Interviewer: The target is an archaeal methyltransferase type 11 domain-containing protein, with the sequence: MSLSYDLIAEAYDELYGEEQEAKHREAVRAAPPGQGPVLDAGCGTGLLAKLIDAYYVGLDKSLPMLKKAREKVRNRLADLVCADAQKMPFRPQAFTTIYSITVVHEAPNLTREALTTLKEGGHLAITLLKKRREMLPHILRQLPNPKVIDEDLKDLIIIGRKA

The starting minibinder is: MSEDERFERAFEKLERVLKRLKELGIEVSAIVINPDPRPGPDIEFIVVASPEDEARVLREAKKEDPNAKVVGELDLRFVEEE

Structure prediction before any mutation:
């Protein structure tokens, strides 16, 4: 039974990995990273990094997650930052594009923090679990001209652009 | 020492410093983690939440790494080069 748990865990990781890859690809398609630097707010184990061909900064409050993220970003132009996405430590207008993939439901102030450190003309891509759709009005109120993308995914993709 | 061993050593030092700062009630704003350790300090950047804590944070960090650096605000190097 313990070996079958390992096999089940790998199957779950593969299945969830494919779903995560799909939402990552859609977020990048809708909000291309530009010249960088790019912020991955709530990066977890760094799965988005392989889609970013510019300077990648992964932010997560979990040191254990960032330890795992190191394996995805080593030998790339990248930094990892342990911080609270609701109190981002970056100077204003530092990033050309910011991604927050399935994080905002646990970090409701993230949108405001991201807009501060986003460059003029930059893009913010936030994904929100469809089962947490009640949060959508709160997110949209913070964005000047938001676009909501509803694909066949478990998340809504919300795109904002800083004028 | 391999790059993986150097990274693990640096990560363990950071964990110990952060645990100590928490015990002292000192809040930090951020820690920068180098995915590819280079020659120099293992503890490169700790960002204090309040400027008056900088000396205390540096003192704790230097117990693990005599060349540790602590800053009052984070201005990542990449943002200076655009």
């Amino acid at each position: 039974m313990s070996l079958s748990y390992d096999l089940i865990a790998e199957a779950y990781d593969e299945l969830y990995g494919e779903e995560q890859e799909a939402k990552h690809r859609e977020a990048v398609r809708a909000a291309p990273p530009g010249q960088g630097p790019v912020l991955d707010a709530g990066c977890g184990t760094g799965l988005l990094a392989k889609l970013i061909d510019a300077y990648y900064v992964g932010l997560d409050k979990s040191l254990p997650m960032l330890k795992k993220a190191r394996e995805k970003v080593r030998n790339r132009l990248a930094d990892l930052v342990c911080a609270d996405a609701q109190k981002m430590p970056f100077r204003p207008q530092a990033f050309t594009t910011i991604y927050s993939i399935t994080v905002v439901h646990e970090a409701p102030n993230l949108t405001r923090e991201a807009l501060t450190t986003l460059k003029e003309g930059g893009h913010l891509a936030i994904t929100l679990l469809k089962k947490r759709r009640e949060m959508l009005p709160h997110i949209l109120r913070q964005l000047p001209n938001p676009k909501v993308i509803d694909e066949d995914l478990k998340d809504l993709i919300i795109i904002g652009r800083k004028a | 020492m391999s790059e993986d061993e150097r990274f693990e050593r640096a990560f363990e030092k950071l964990e110990r410093v952060l645990k100590r700062l928490k015990e002292l009630g000192i809040e930090v704003s951020a820690i920068v983690i180098n995915p590819d350790p280079r020659p120099g300090p293992d503890i490169e950047f700790i960002v204090v939440a309040s400027p008056e804590d900088e000396a205390r944070v540096l003192r704790e960090a230097k117990k693990e790494d005599p060349n540790a650096k602590v800053v009052g605000e984070l201005d990542l190097r990449f943002v200076e080069e655009e």

Designer: Every structure and binding effect here is a computed prediction; nothing is measured.

Interviewer: The first candidate is F7W. Binder Phe7, in the first helix, rests against target Arg70. Is this a predicted upgrade or downgrade?

Designer: A downgrade. Tryptophan still lies against Arg70, and binder Glu3 gains a salt bridge there, but binder Asp36 loses its hold on target Arg74 and Asn75. The larger ring may unsettle that loop.

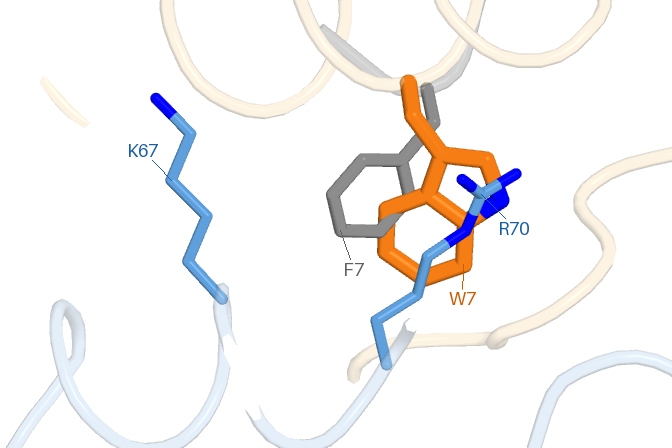
F7W beside target Lys67 and Arg70, with the old side chain gray, the new one orange and target residues blue. Here and below, any dashes link polar atoms that lie close in one sampled model; only those that persist from model to model count as bonds in the text.

Interviewer: Asp4, in the same helix, forms salt bridges with target Arg70 and Arg74. If I introduce D4W, does predicted binding go down?

Designer: Yes, it drops sharply. Tryptophan touches target Arg70 and Glu71, but that packing apparently cannot replace a negative charge serving two arginines.

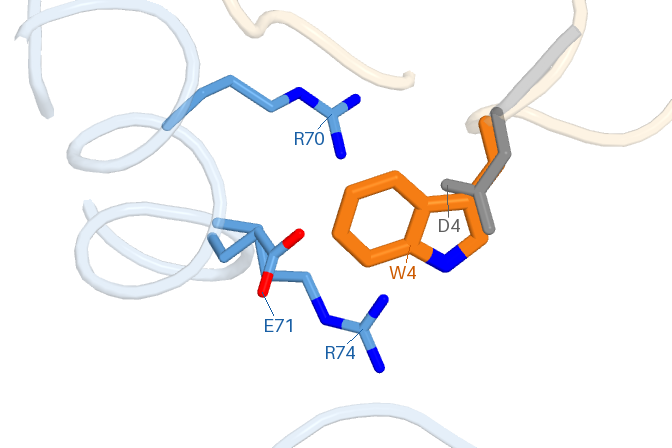
D4W with target Arg70, Glu71 and Arg74.

Interviewer: Ile33, on the binder's first strand, contacts target Leu66 and Leu80 and pairs backbones with Leu80. Would I33F be expected to bind less well than the parent sequence?

Designer: Yes, less well. Phenylalanine keeps those contacts and also reaches target Leu63, while binder Asp36 slips off target Arg74. The rigid ring may fit awkwardly, though the contacts don't settle it.

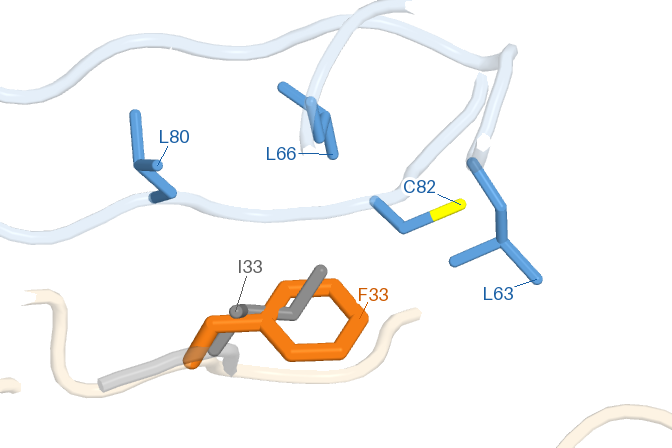
I33F with target Leu63, Leu66, Leu80 and Cys82.

Interviewer: Binder loop residue Asn34 only grazes target Asp79. Say whether N34R raises predicted binding.

Designer: It does. Arginine's long, positive side chain makes a salt bridge with Asp79, which probably outweighs the lost contact between binder Leu76 and target Val57. This becomes the parent sequence.

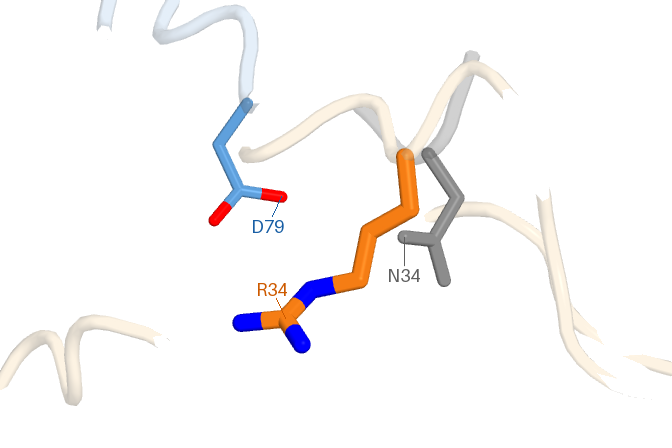
N34R with target Asp79.

Interviewer: Next come F7Y, E8R, S29G and D36Y together. Phe7 leans on target Arg70, Glu8 pairs with target Lys67, Ser29 brushes target Cys82 and Ala83, and Asp36 now barely meets target Arg74. Is the modelled binder stronger or weaker?

Designer: Weaker. Tyr7 and Gly29 keep similar contacts, and Tyr36 lies along target Asn75, Arg76 and Leu77. Arg8 finds no lasting partner, though binder Glu15 picks up Lys67. Removing two acids near a positive surface may hurt, but no single substitution can be blamed.

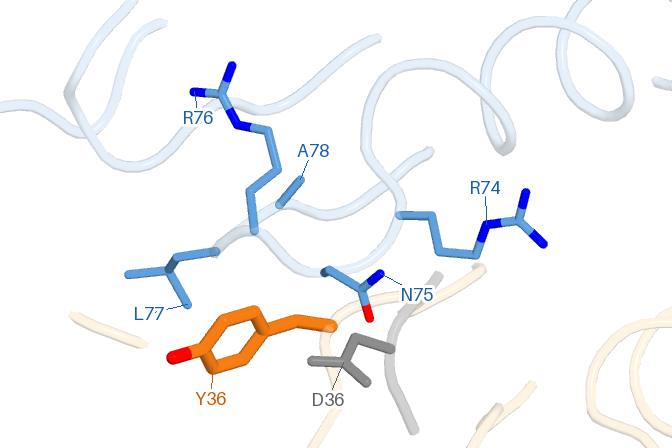
D36Y with target Arg74, Asn75, Arg76, Leu77 and Ala78.

Interviewer: In this parent sequence, Ile33 touches target Leu66 and hydrogen-bonds to the Leu80 backbone. Does I33M make a better or worse binder in the predictions?

Designer: Neither; it stays comparable. Methionine preserves both interactions, with gains and losses elsewhere. A flexible hydrophobic chain seems tolerated, but Ile33 stays.

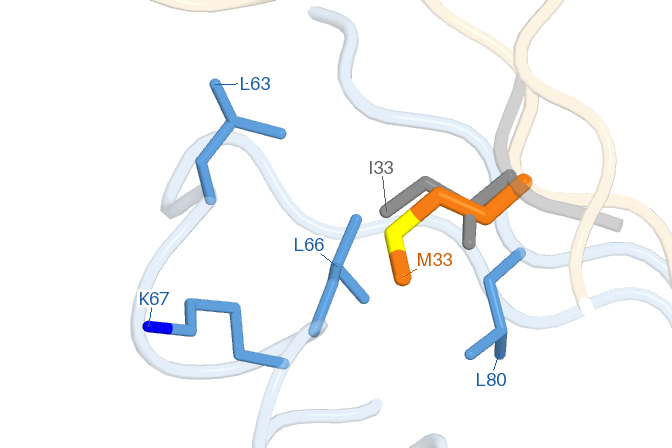
I33M with target Leu63, Leu66, Lys67 and Leu80.

Interviewer: Now I31V, V32L, E73G and E80A. On the strand, Ile31 pairs backbones with target Cys82 and Val32 touches target Asp79. Glu73, in a loop, and Glu80, in the third helix, have no consistent partners. A predicted upgrade or downgrade?

Designer: An upgrade, and all four enter the parent sequence. Val31 and Leu32 keep the old contacts, Gly73 makes none, and Ala80 meets target Ala94. Binder Leu76 trades target Phe90 and Phe95 for Val81 and a backbone bond to Pro89. The binder's tail may sit better, but the credit belongs to the group.

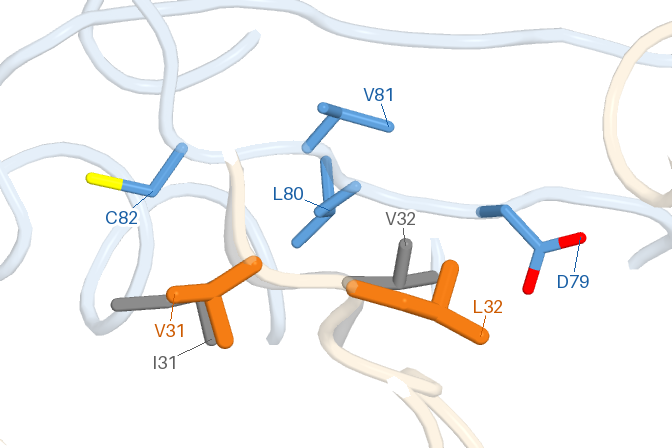
I31V and V32L with target Asp79, Leu80, Val81 and Cys82.

Interviewer: Loop residue Asp36 here rests on target Arg74 and hydrogen-bonds to the backbone of target Asn75. With D36N, does computed binding go down?

Designer: Yes, it drops. Asparagine still touches Arg74 and bonds to that residue's backbone instead, while binder Pro35 leaves target Leu80. The shape hardly changes, so the negative charge probably matters near these arginines.

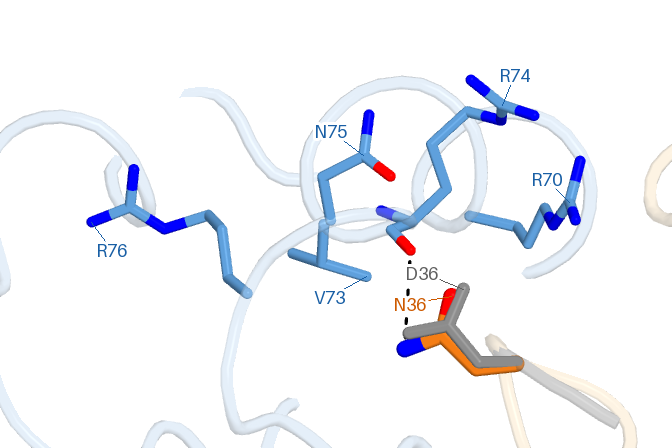
D36N with target Arg70, Val73, Arg74, Asn75 and Arg76.

Interviewer: Take A30V, L32I, R77L and E81I. On the strand, Ala30 contacts target Pro89 and Leu32 target Asp79; in the third helix, Arg77 and Glu81 skim target Arg91. Would this be predicted to bind less well?

Designer: Yes, far less well. Val30 still meets Pro89, but the binder shifts, Ile32 keeps only faint contact, and Leu77 and Ile81 find no partners. Binder Pro35 loses its hydrogen bond to target Arg70. Crowding along the strand is plausible, though these substitutions can't be separated.

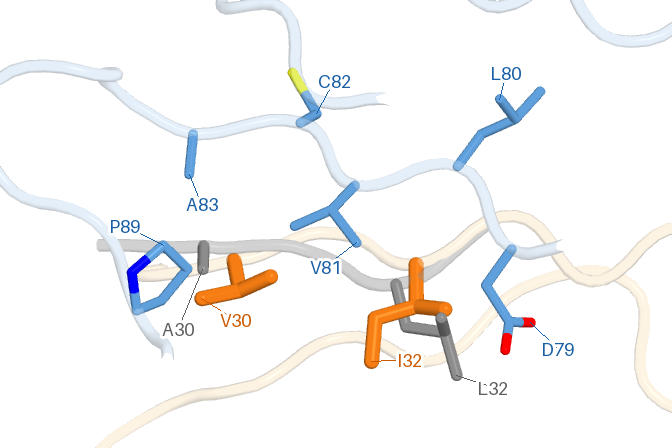
A30V and L32I with target Asp79, Leu80, Val81, Cys82, Ala83 and Pro89.

Interviewer: Val31 makes the strand's backbone bond to target Cys82. Say whether V31F raises expected binding.

Designer: It doesn't; it lowers it. The bond survives and the ring touches target Leu63 and Cys82, but the binder's third helix loses contacts with target Val81, Pro89 and Tyr55. Extra bulk may tilt the binder.

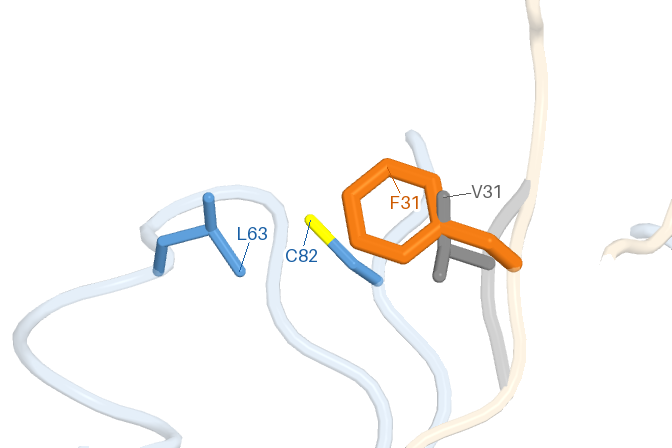
V31F with target Leu63 and Cys82.

Interviewer: Ala30 sits against target Pro89. With A30K alone, would you call the predicted binder stronger or weaker?

Designer: Much weaker. Lysine contacts target Val81 as well as Pro89, but binder Pro35 and Asp36 lose their hydrogen bonds to target Arg70 and Asn75. A long, charged chain probably suits this close, nonpolar spot poorly.

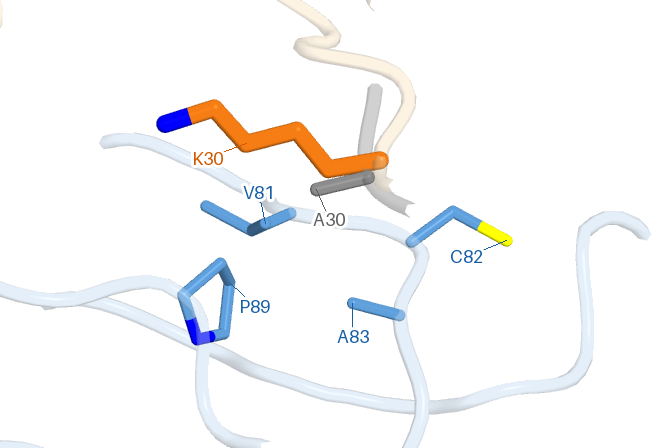
A30K with target Val81, Cys82, Ala83 and Pro89.

Interviewer: And A30G, which removes the methyl group touching target Pro89: a better or worse binder, as modelled?

Designer: A better binder, and the new parent sequence. Glycine only brushes target Cys82 and Ala83, and the binder repositions. Its Glu3, Phe7 and Leu32 gain contacts with target Arg70, Lys67 and Val81 respectively, while its Ile33 stops packing against target Leu66 and Leu80. Having no side chain here may let it settle more comfortably.

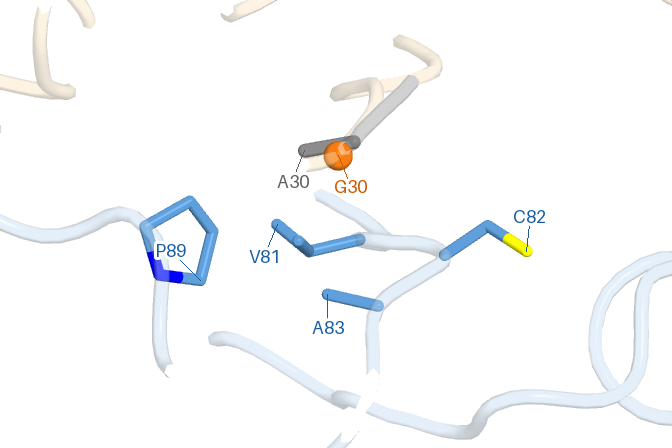
A30G with target Val81, Cys82, Ala83 and Pro89.

Interviewer: Leu76, in the third helix, now nestles against target Pro37, Phe90, Ala94 and Phe95. Is L76M a predicted upgrade or downgrade?

Designer: Neither; a sideways move. Methionine exchanges Ala94 for target Tyr55 and Val57. This hydrophobic patch seems to accept either side chain, and Leu76 stays.

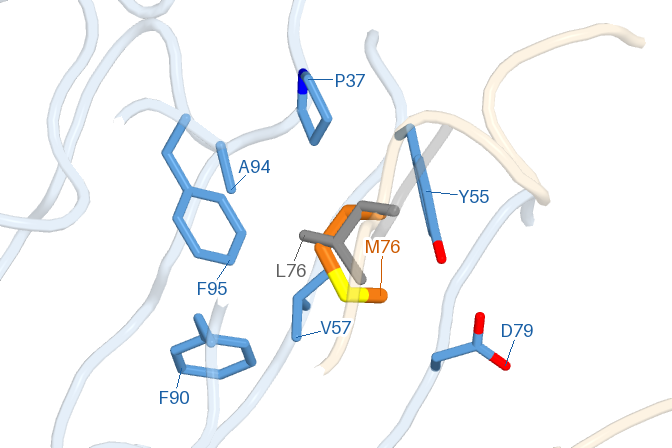
L76M with target Pro37, Tyr55, Val57, Asp79, Phe90, Ala94 and Phe95.

Interviewer: Binder loop residue Asn67 has no stable contact with the target. If I introduce N67L, does predicted binding go down?

Designer: Yes, it drops. Leucine doesn't reach the target either, yet those recent gains at binder Glu3, Phe7 and Leu32 vanish and the older Ile33 packing returns. The effect looks indirect, perhaps through loop shape; the contacts don't reveal the cause.

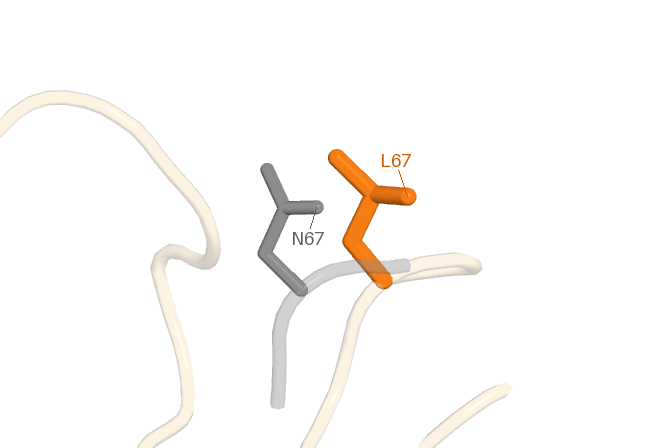
N67L, with no target residue close enough to draw.

Interviewer: Consider E15K, I33V, P35F and L76E. Glu15, in the first helix, grazes target Leu63, and Ile33 pairs with target Leu80. Pro35 bonds to target Arg70 and touches Val73, Ala78 and Asp79, while Leu76 fills the patch around target Phe90. Would this be expected to bind less well?

Designer: Yes, far less well. The binder shifts, and Lys15 has no partner. Val33 keeps its pairing, Phe35 touches target Arg70 and Leu80 without the hydrogen bond, and Glu76 merely grazes target Arg91. Putting a charge at a hydrophobic anchor is a likely cost, but it isn't tested alone.

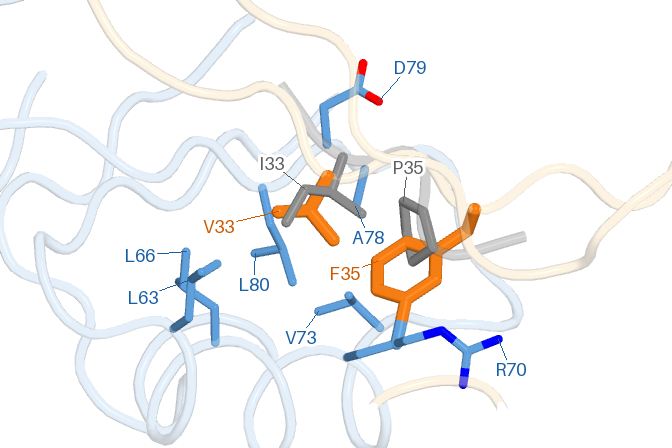
P35F and I33V with target Leu63, Leu66, Arg70, Val73, Ala78, Asp79 and Leu80.

Interviewer: Phe7 now lies against both target Lys67 and Arg70. Say whether F7V raises computed binding.

Designer: It doesn't; it lowers it. Valine scarcely reaches Arg70, and the salt bridges to target Arg70 and Arg74 pass from binder Asp4 to Glu3. Since tryptophan is also predicted to do worse, phenylalanine's size seems to suit the long stems of those positive side chains.

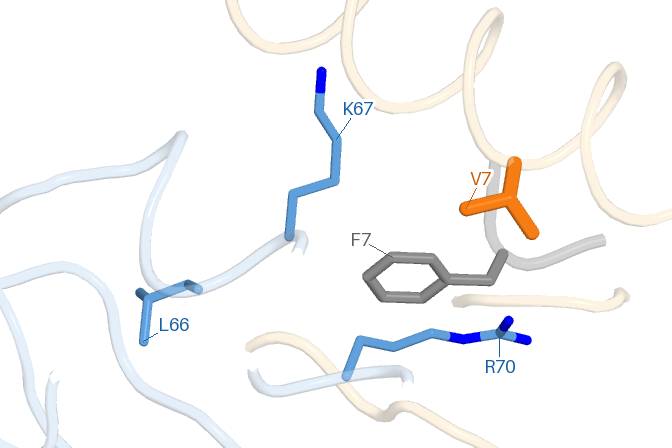
F7V with target Leu66, Lys67 and Arg70.

Interviewer: Which design comes out best overall?

Designer: The one carrying A30G, I31V, V32L, N34R, E73G and E80A. It is predicted to bind far better than the start, with a confidently modelled interface: MSEDERFERAFEKLERVLKRLKELGIEVSGVLIRPDPRPGPDIEFIVVASPEDEARVLREAKKEDPNAKVVGGLDLRFVAEE

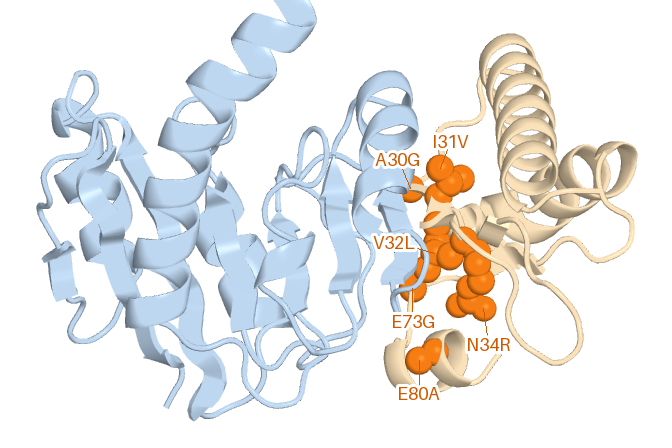
The final complex, with the target pale blue, the binder pale orange and side chains that differ from the start as orange spheres.

Interviewer: What does this target want from a binder?

Designer: The predictions favor acids at binder positions 4, 8 and 36, facing target Lys67, Arg70 and Arg74, with phenylalanines at 7 and 11 packed alongside. Binder positions 31 and 33 pair backbones with target Cys82 and Leu80 and suit nonaromatic hydrophobic side chains. Next to them, the models favor glycine at 30, arginine at 34 for target Asp79, and the retained Pro35. Leucine or methionine at 76 covers the patch around target Phe90 and Phe95.

They disfavor removing the charge at 4 or 36, enlarging residue 30, placing phenylalanine at 31 or 33, and making residue 7 much larger or smaller. An added local contact often comes with losses elsewhere, so judge each substitution by the whole predicted interface.